# Reading a minibinder's interface with a DUF4268 protein

The target, a DUF4268 domain-containing protein from Coriobacteriales (possibly one domain of it): MTPVWRGFLASLSPSCSAAARGCEGGKRSFRDAQRTRLAYWTLYQEVAAKHPEFLEEFVPHKAATRLYSDLRLDSPAYHIALLINTQAGRTGIEFYVPSDKTIGHLAIANKELFEERLGLAAEPFDARKASGVRFYKDDHPIKDNEEAWPGYIEEQLAWALEMKKVLTEIGLTV

The starting minibinder, 65 residues long: MTLDEYIDHFERWQWLMDDDADPLSLIDEFLIDNPDIDPELGRPFAKYLKAESREEQEAIIEKYQ

Backbone model:
């Protein structure tokens, strides 16, 4: 079948990306998600600023339109990231190791410790170069649900602090 | 940015987006969502995705170190 890409490619930014929904609808949908993510990460900056215990351990990344917000650790080999998915309505956190498979596999081998401490199911990943563990909280509507965002962010701050403790316990410099 | 790094960023992004569509069909969305990514690697990435063997894929990656 001639694929959806025909309509998608013809609608490149700032243009429509989905022929099935019409040009304007597809382009507006992507920009709506980008705006929502930027607003979420902007509020995250504001909430994090009220938590000295978090700021002692982390420097919040500046707001962007990404699905994630990175948190630097005291090693360039890996980092934590806070996660959102506006389409699926979920938040999350990950330990991300871009290339050192030994470190990523260590975290995967200890996934039950992370699960116990975060209260979330681990989703280990072992991609071509990157590896680590991801955790999601489902049933967290983000789009058109801004009243819930401060609570989501509070959860994420707590998850980041706990993840940092677990990383120390498995022997990583944080 | 190397093509190796580009591929890793794309794989992370697609997974986080929870979209299992053909990666080739998602390159434009990826660049929109990730404005810091080098757009000049989009065509090499497309060649990588269309490659018919592991040997060809590795050659493309090596070319864009």

The site combined a sheet with neighboring helices and loops. The binder's first helix lay against the target's strand residues Y68, D70, E94, Y96 and R134 and reached a loop bearing R128 and K129. Its second helix met the target's F30, Q34 and R37.

Every structure and binding effect described here came from computation, with nothing measured. Each mutant was compared with the parent, the best design up to that point.

## R12Y and E29W

The mutant carrying R12Y and E29W was expected to be a weaker binder than the starting design. In the first helix, the binder's R12 had rested against the target's Y68 and Y96 and formed salt bridges with D70 and E94. In the second, E29 had touched the target's F30. Tyrosine cannot supply arginine's charge, but the mutant could not be placed reliably on the target, and neither replacement could be blamed alone.

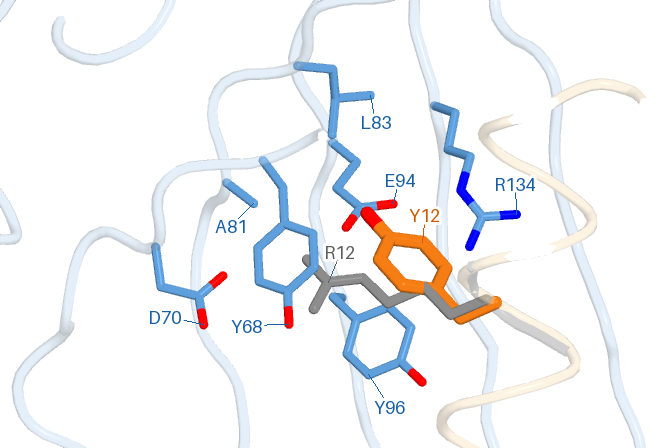
R12Y laid onto the parent's pose near the target's Y68, D70, E94 and Y96, with the old side chain gray, the new one orange and target residues blue. Only one of the repeated predictions is pictured each time, with dashes for its possible hydrogen bonds; the text goes by what most predictions agree on, which may be fewer bonds.

## W15M

W15M, in the first helix, was expected to make a much stronger binder, and this mutant became the parent. Tryptophan had lain against the target's E123, R134 and Y136. Methionine kept R134 and reached L12, F125 and A127 instead. The pose shifted, letting the binder's E11 meet the target's A127 and hydrogen-bond to the backbone of R128. A slender, flexible side chain probably suited this largely nonpolar patch better than a rigid double ring.

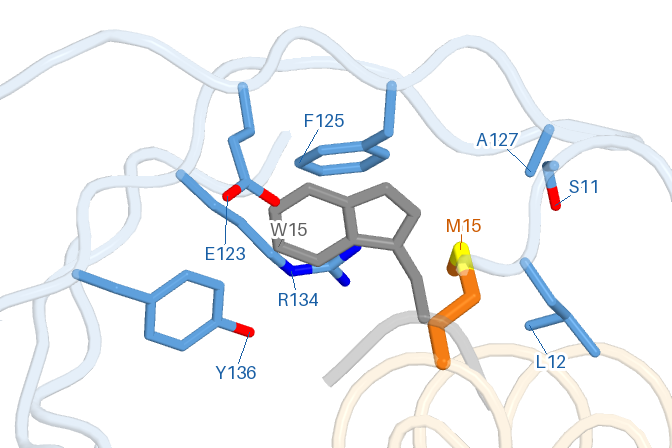
W15M among the target's L12, E123, F125, A127, R134 and Y136.

## P23W

A much weaker binder was expected from P23W. Proline, early in the second helix, had sat against the target's W5, whereas tryptophan touched L12. The binder shifted, its M15 left the target's F125, and its E29 and D36 lost salt bridges to R21 and R66. The bulky ring may have pushed the helices out of position.

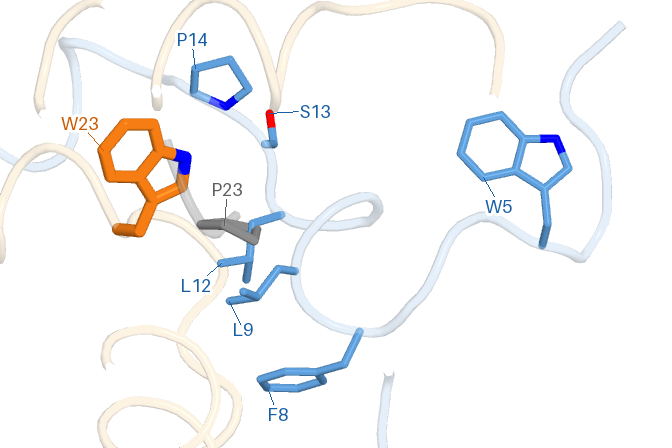
P23W beside the target's W5, F8, L9 and L12.

## I32D

With I32D, expected binding stayed about the same, and the parent was kept. This second-helix isoleucine had only grazed the target's Q34, while aspartate formed a salt bridge with K27. Exposed charge pairs often gain little over contact with water, which may explain the draw.

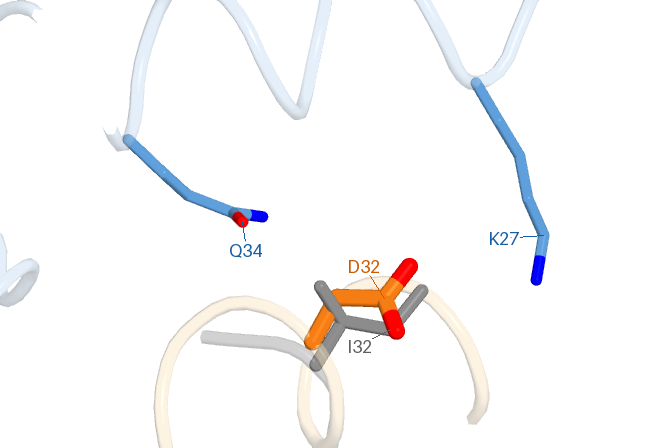
I32D near the target's K27 and Q34.

## P23M

The P23M mutant was expected to be a far weaker binder. Like tryptophan, methionine traded the target's W5 for L12, and the pose moved. The binder's M15 lost the target's F125 and R134. Since a flexible side chain fared poorly too, proline's compact shape or its restraint on the backbone probably mattered.

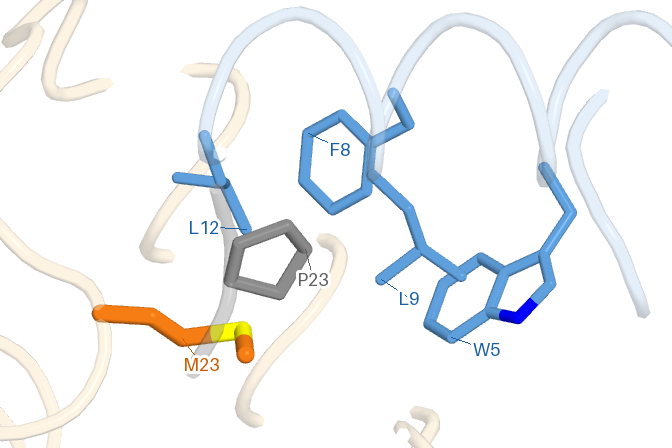
P23M with the target's W5, F8, L9 and L12.

## D4A

Replacement D4A left a binder expected to be much weaker. Near the start of the first helix, alanine preserved the backbone hydrogen bond to the target's R128 but gave up aspartate's salt bridges to R128 and K129. The binder's E11 also slipped away from the target's A127 and R128. The negative charge appeared to anchor the helix to this basic loop.

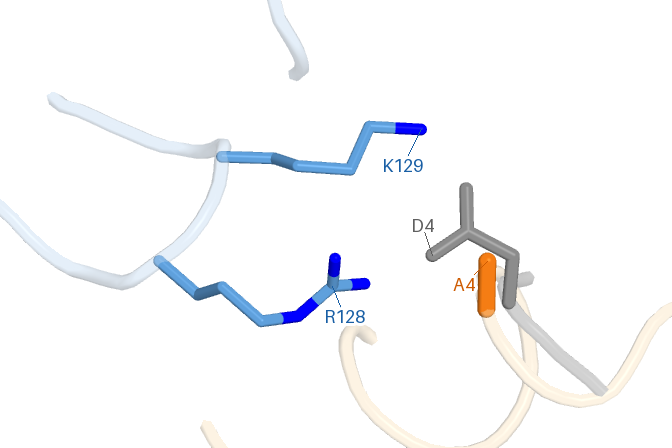
D4A facing the target's R128 and K129.

## D33K

D33K was also expected to yield a much weaker binder. From the second helix, aspartate had hydrogen-bonded to the target's Q34 and paired with R37. Lysine found no lasting partner, and the binder adopted a different pose, plausibly because a positive charge now faced that arginine.

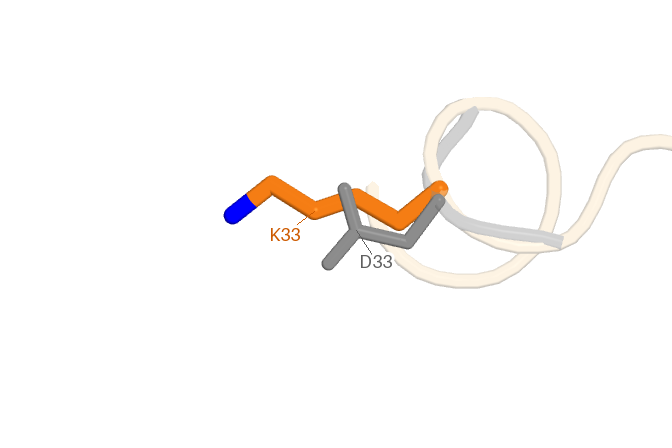
D33K, with the parent laid onto the mutant's pose and no target residue close enough to draw.

## D22I

For D22I, the expectation was a far weaker binder. Neither side chain at this loop position held on to the target, so direct contacts did not explain the result. The pose nevertheless shifted, separating the binder's M15 from the target's F125. Aspartate just before a helix often caps it, and isoleucine may have removed that support.

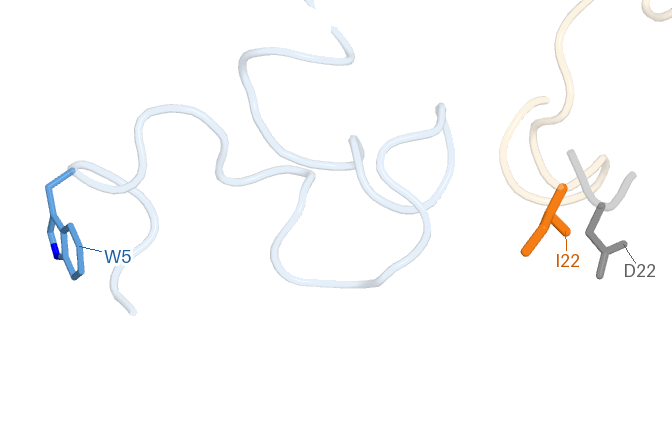
D22I near the target's W5.

## E11Y

The E11Y replacement gave a binder expected to be weaker than the parent. This first-helix glutamate had nestled against the target's A127 and R128 and hydrogen-bonded to the backbone of R128. Tyrosine made no stable contact, and in the shifted pose the binder's P23 left the target's W5. The ring apparently could not reproduce glutamate's fit against the loop.

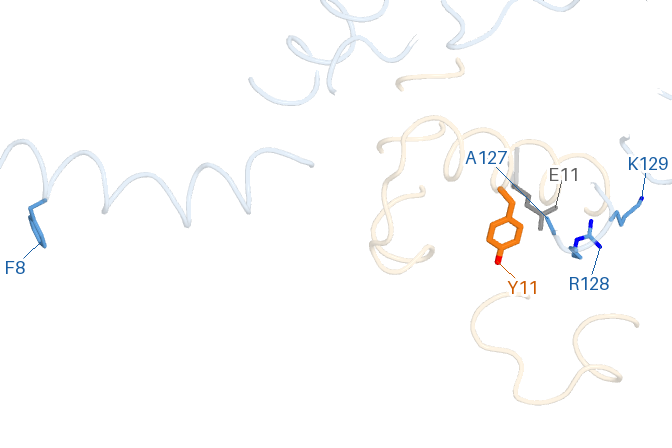
E11Y beside the target's F8, A127, R128 and K129.

## M15L and D20L

Together, M15L and D20L were expected to produce a much weaker binder. Leucine at 15 only brushed the target's A127 and R134, losing methionine's contacts with L12 and F125. In the binder's loop, D20 had faintly touched the target's S13 and S15, and leucine there engaged nothing consistently. A shorter, branched side chain may have fitted position 15 poorly, though the replacements were not tested separately.

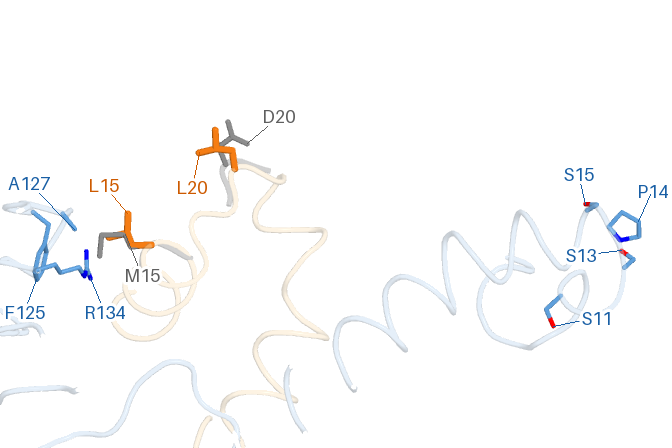
M15L and D20L with the target's S13, S15, F125, A127 and R134.

## D33E

D33E was expected to bind about as well as the parent, which stayed in place. Glutamate retained the hydrogen bond to the target's Q34 and the salt bridge to R37, while also leaning on F30 and Q34. Set beside D33K, this suggested that charge mattered more than length here.

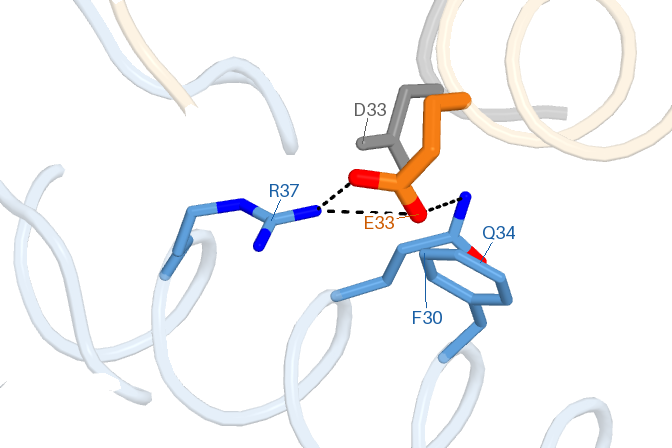
D33E next to the target's F30, Q34 and R37.

## E11D and R54Y

Combining E11D with R54Y gave what was expected to be a weaker binder. The shorter acid barely reached the target's R128, losing the A127 contact and the backbone hydrogen bond. Position 54, in the fourth helix, stayed clear of the target with either side chain. The pose shifted, and the binder's D19 and E29 lost salt bridges to the target's R21. Lost reach at 11 was a plausible cause, although R54Y could have contributed.

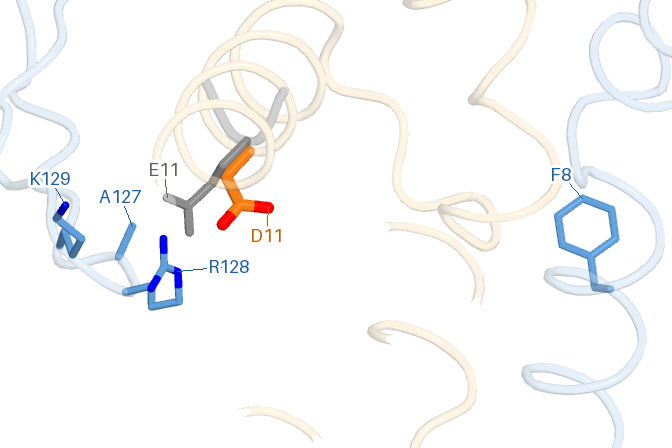
E11D near the target's F8, A127, R128 and K129.

## Y6F and I32L

The mutant with Y6F and I32L was expected to be a stronger binder and became the new parent. Position 6, in the first helix, made no sustained target contact before or after. Where isoleucine had skimmed the target's Q34, L32 lay against K27 and made a backbone hydrogen bond to Q34. The binder's Q14 and M15 also gained contact with the target's F8. Either replacement, or both, might have seated the helices better.

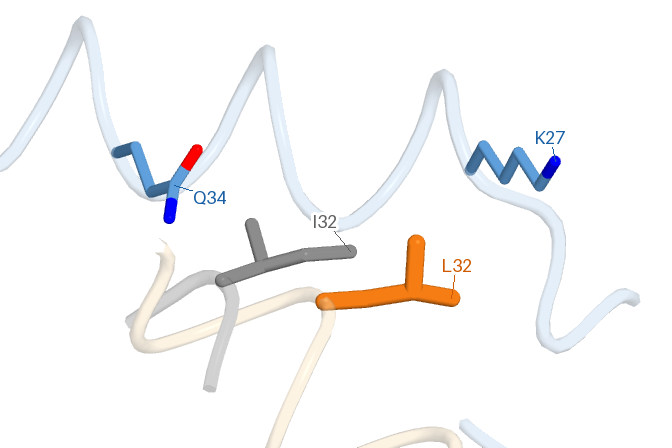
I32L alongside the target's K27 and Q34.

## E29D

A stronger binder was expected from E29D, which was carried forward as the parent. Glutamate had touched the target's F30 and R21, forming a salt bridge with the latter. Aspartate kept only F30, and the binder's E11 and Q14 lost contact with the target's F8. These losses did not explain the gain, but they suggested the R21 bridge was dispensable.

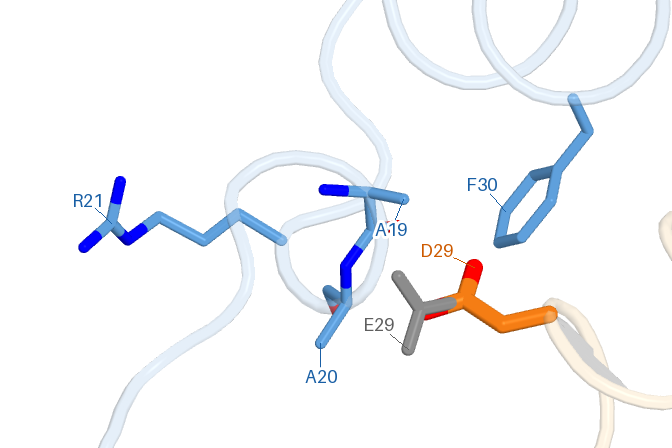
E29D near the target's R21 and F30.

## L32N

L32N left expected binding essentially unchanged, so the parent kept its leucine. Asparagine still touched the target's F30 but lost the K27 contact and the backbone hydrogen bond to Q34. Together with I32D, this pointed to a tolerant position and cautioned against crediting leucine alone for the earlier gain.

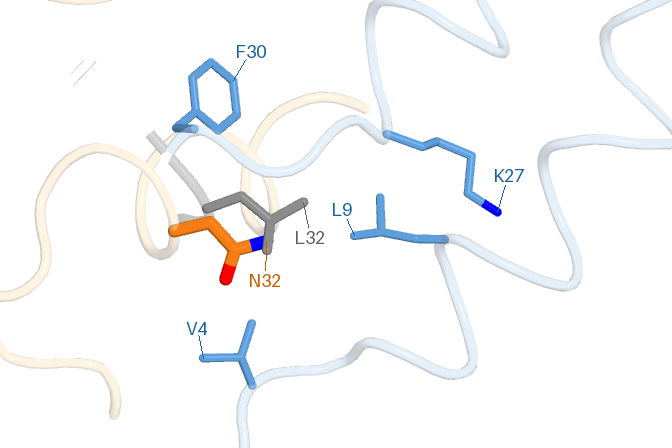
L32N with the target's K27 and F30.

## D8S

The D8S mutant was expected to be neither a stronger nor a weaker binder, and it was not adopted. This first-helix aspartate had formed salt bridges with the target's R128 and K129, whereas serine hydrogen-bonded to R128. As the pose shifted, the binder's E11 gained a salt bridge to that arginine, perhaps compensating.

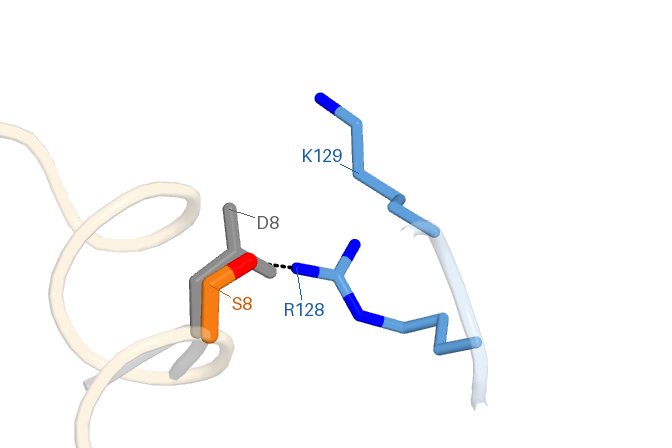
D8S facing the target's R128 and K129.

## R12K and L16K

With R12K and L16K, the binder was expected to be much weaker. R12 had bridged to the target's D70 and E94. One helical turn away, L16 had fitted against the target's L67, Y68, L83 and R134, with a backbone hydrogen bond to N85. Neither lysine held a contact, and the pose changed altogether. Lysine lacks arginine's flat, hydrogen-bonding head and would put charge into leucine's greasy seat, so either replacement could have been responsible.

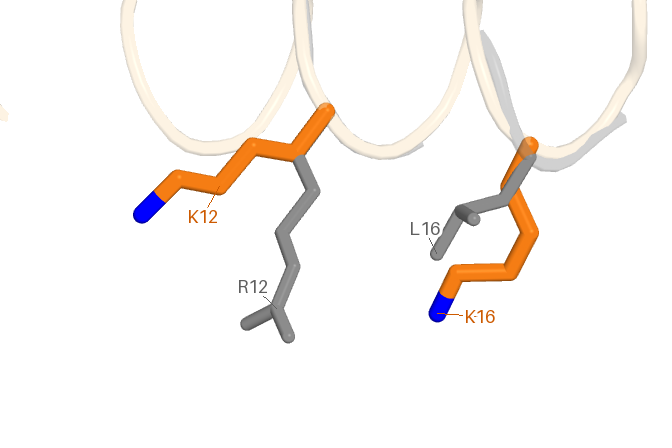
R12K and L16K, with the parent laid onto the mutant's pose and no target residue close enough to draw.

## What the target wants from a binder

The best design carried Y6F, W15M, E29D and I32L. Its modelled interface was confident, and it was expected to be a much stronger binder than the starting design.

Its sequence: MTLDEFIDHFERWQMLMDDDADPLSLIDDFLLDNPDIDPELGRPFAKYLKAESREEQEAIIEKYQ

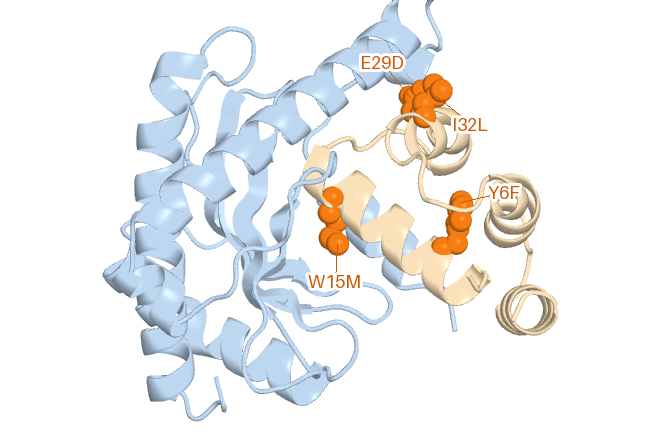
The final complex, with the target pale blue, the binder pale orange and the side chains that differ from the start as orange spheres.

Along the binder's first helix, the predictions favored an acid at 4 for the target's R128 and K129, glutamate at 11 to reach the same loop, and flexible methionine at 15 against F8, F125 and A127. They also supported keeping arginine at 12 for the target's D70 and E94, and leucine at 16 for its L67, Y68 and L83, although those positions were only changed in paired replacements.

In and around the second helix, they favored D22, P23 against the target's W5, the shorter acid at 29, and either acid at 33 for the target's Q34 and R37. Binder positions 8 and 32 were more forgiving.

The predictions argued against aromatic bulk at 11 or 15, large side chains at 23, isoleucine at 22, losing the charge at 4 and reversing it at 33.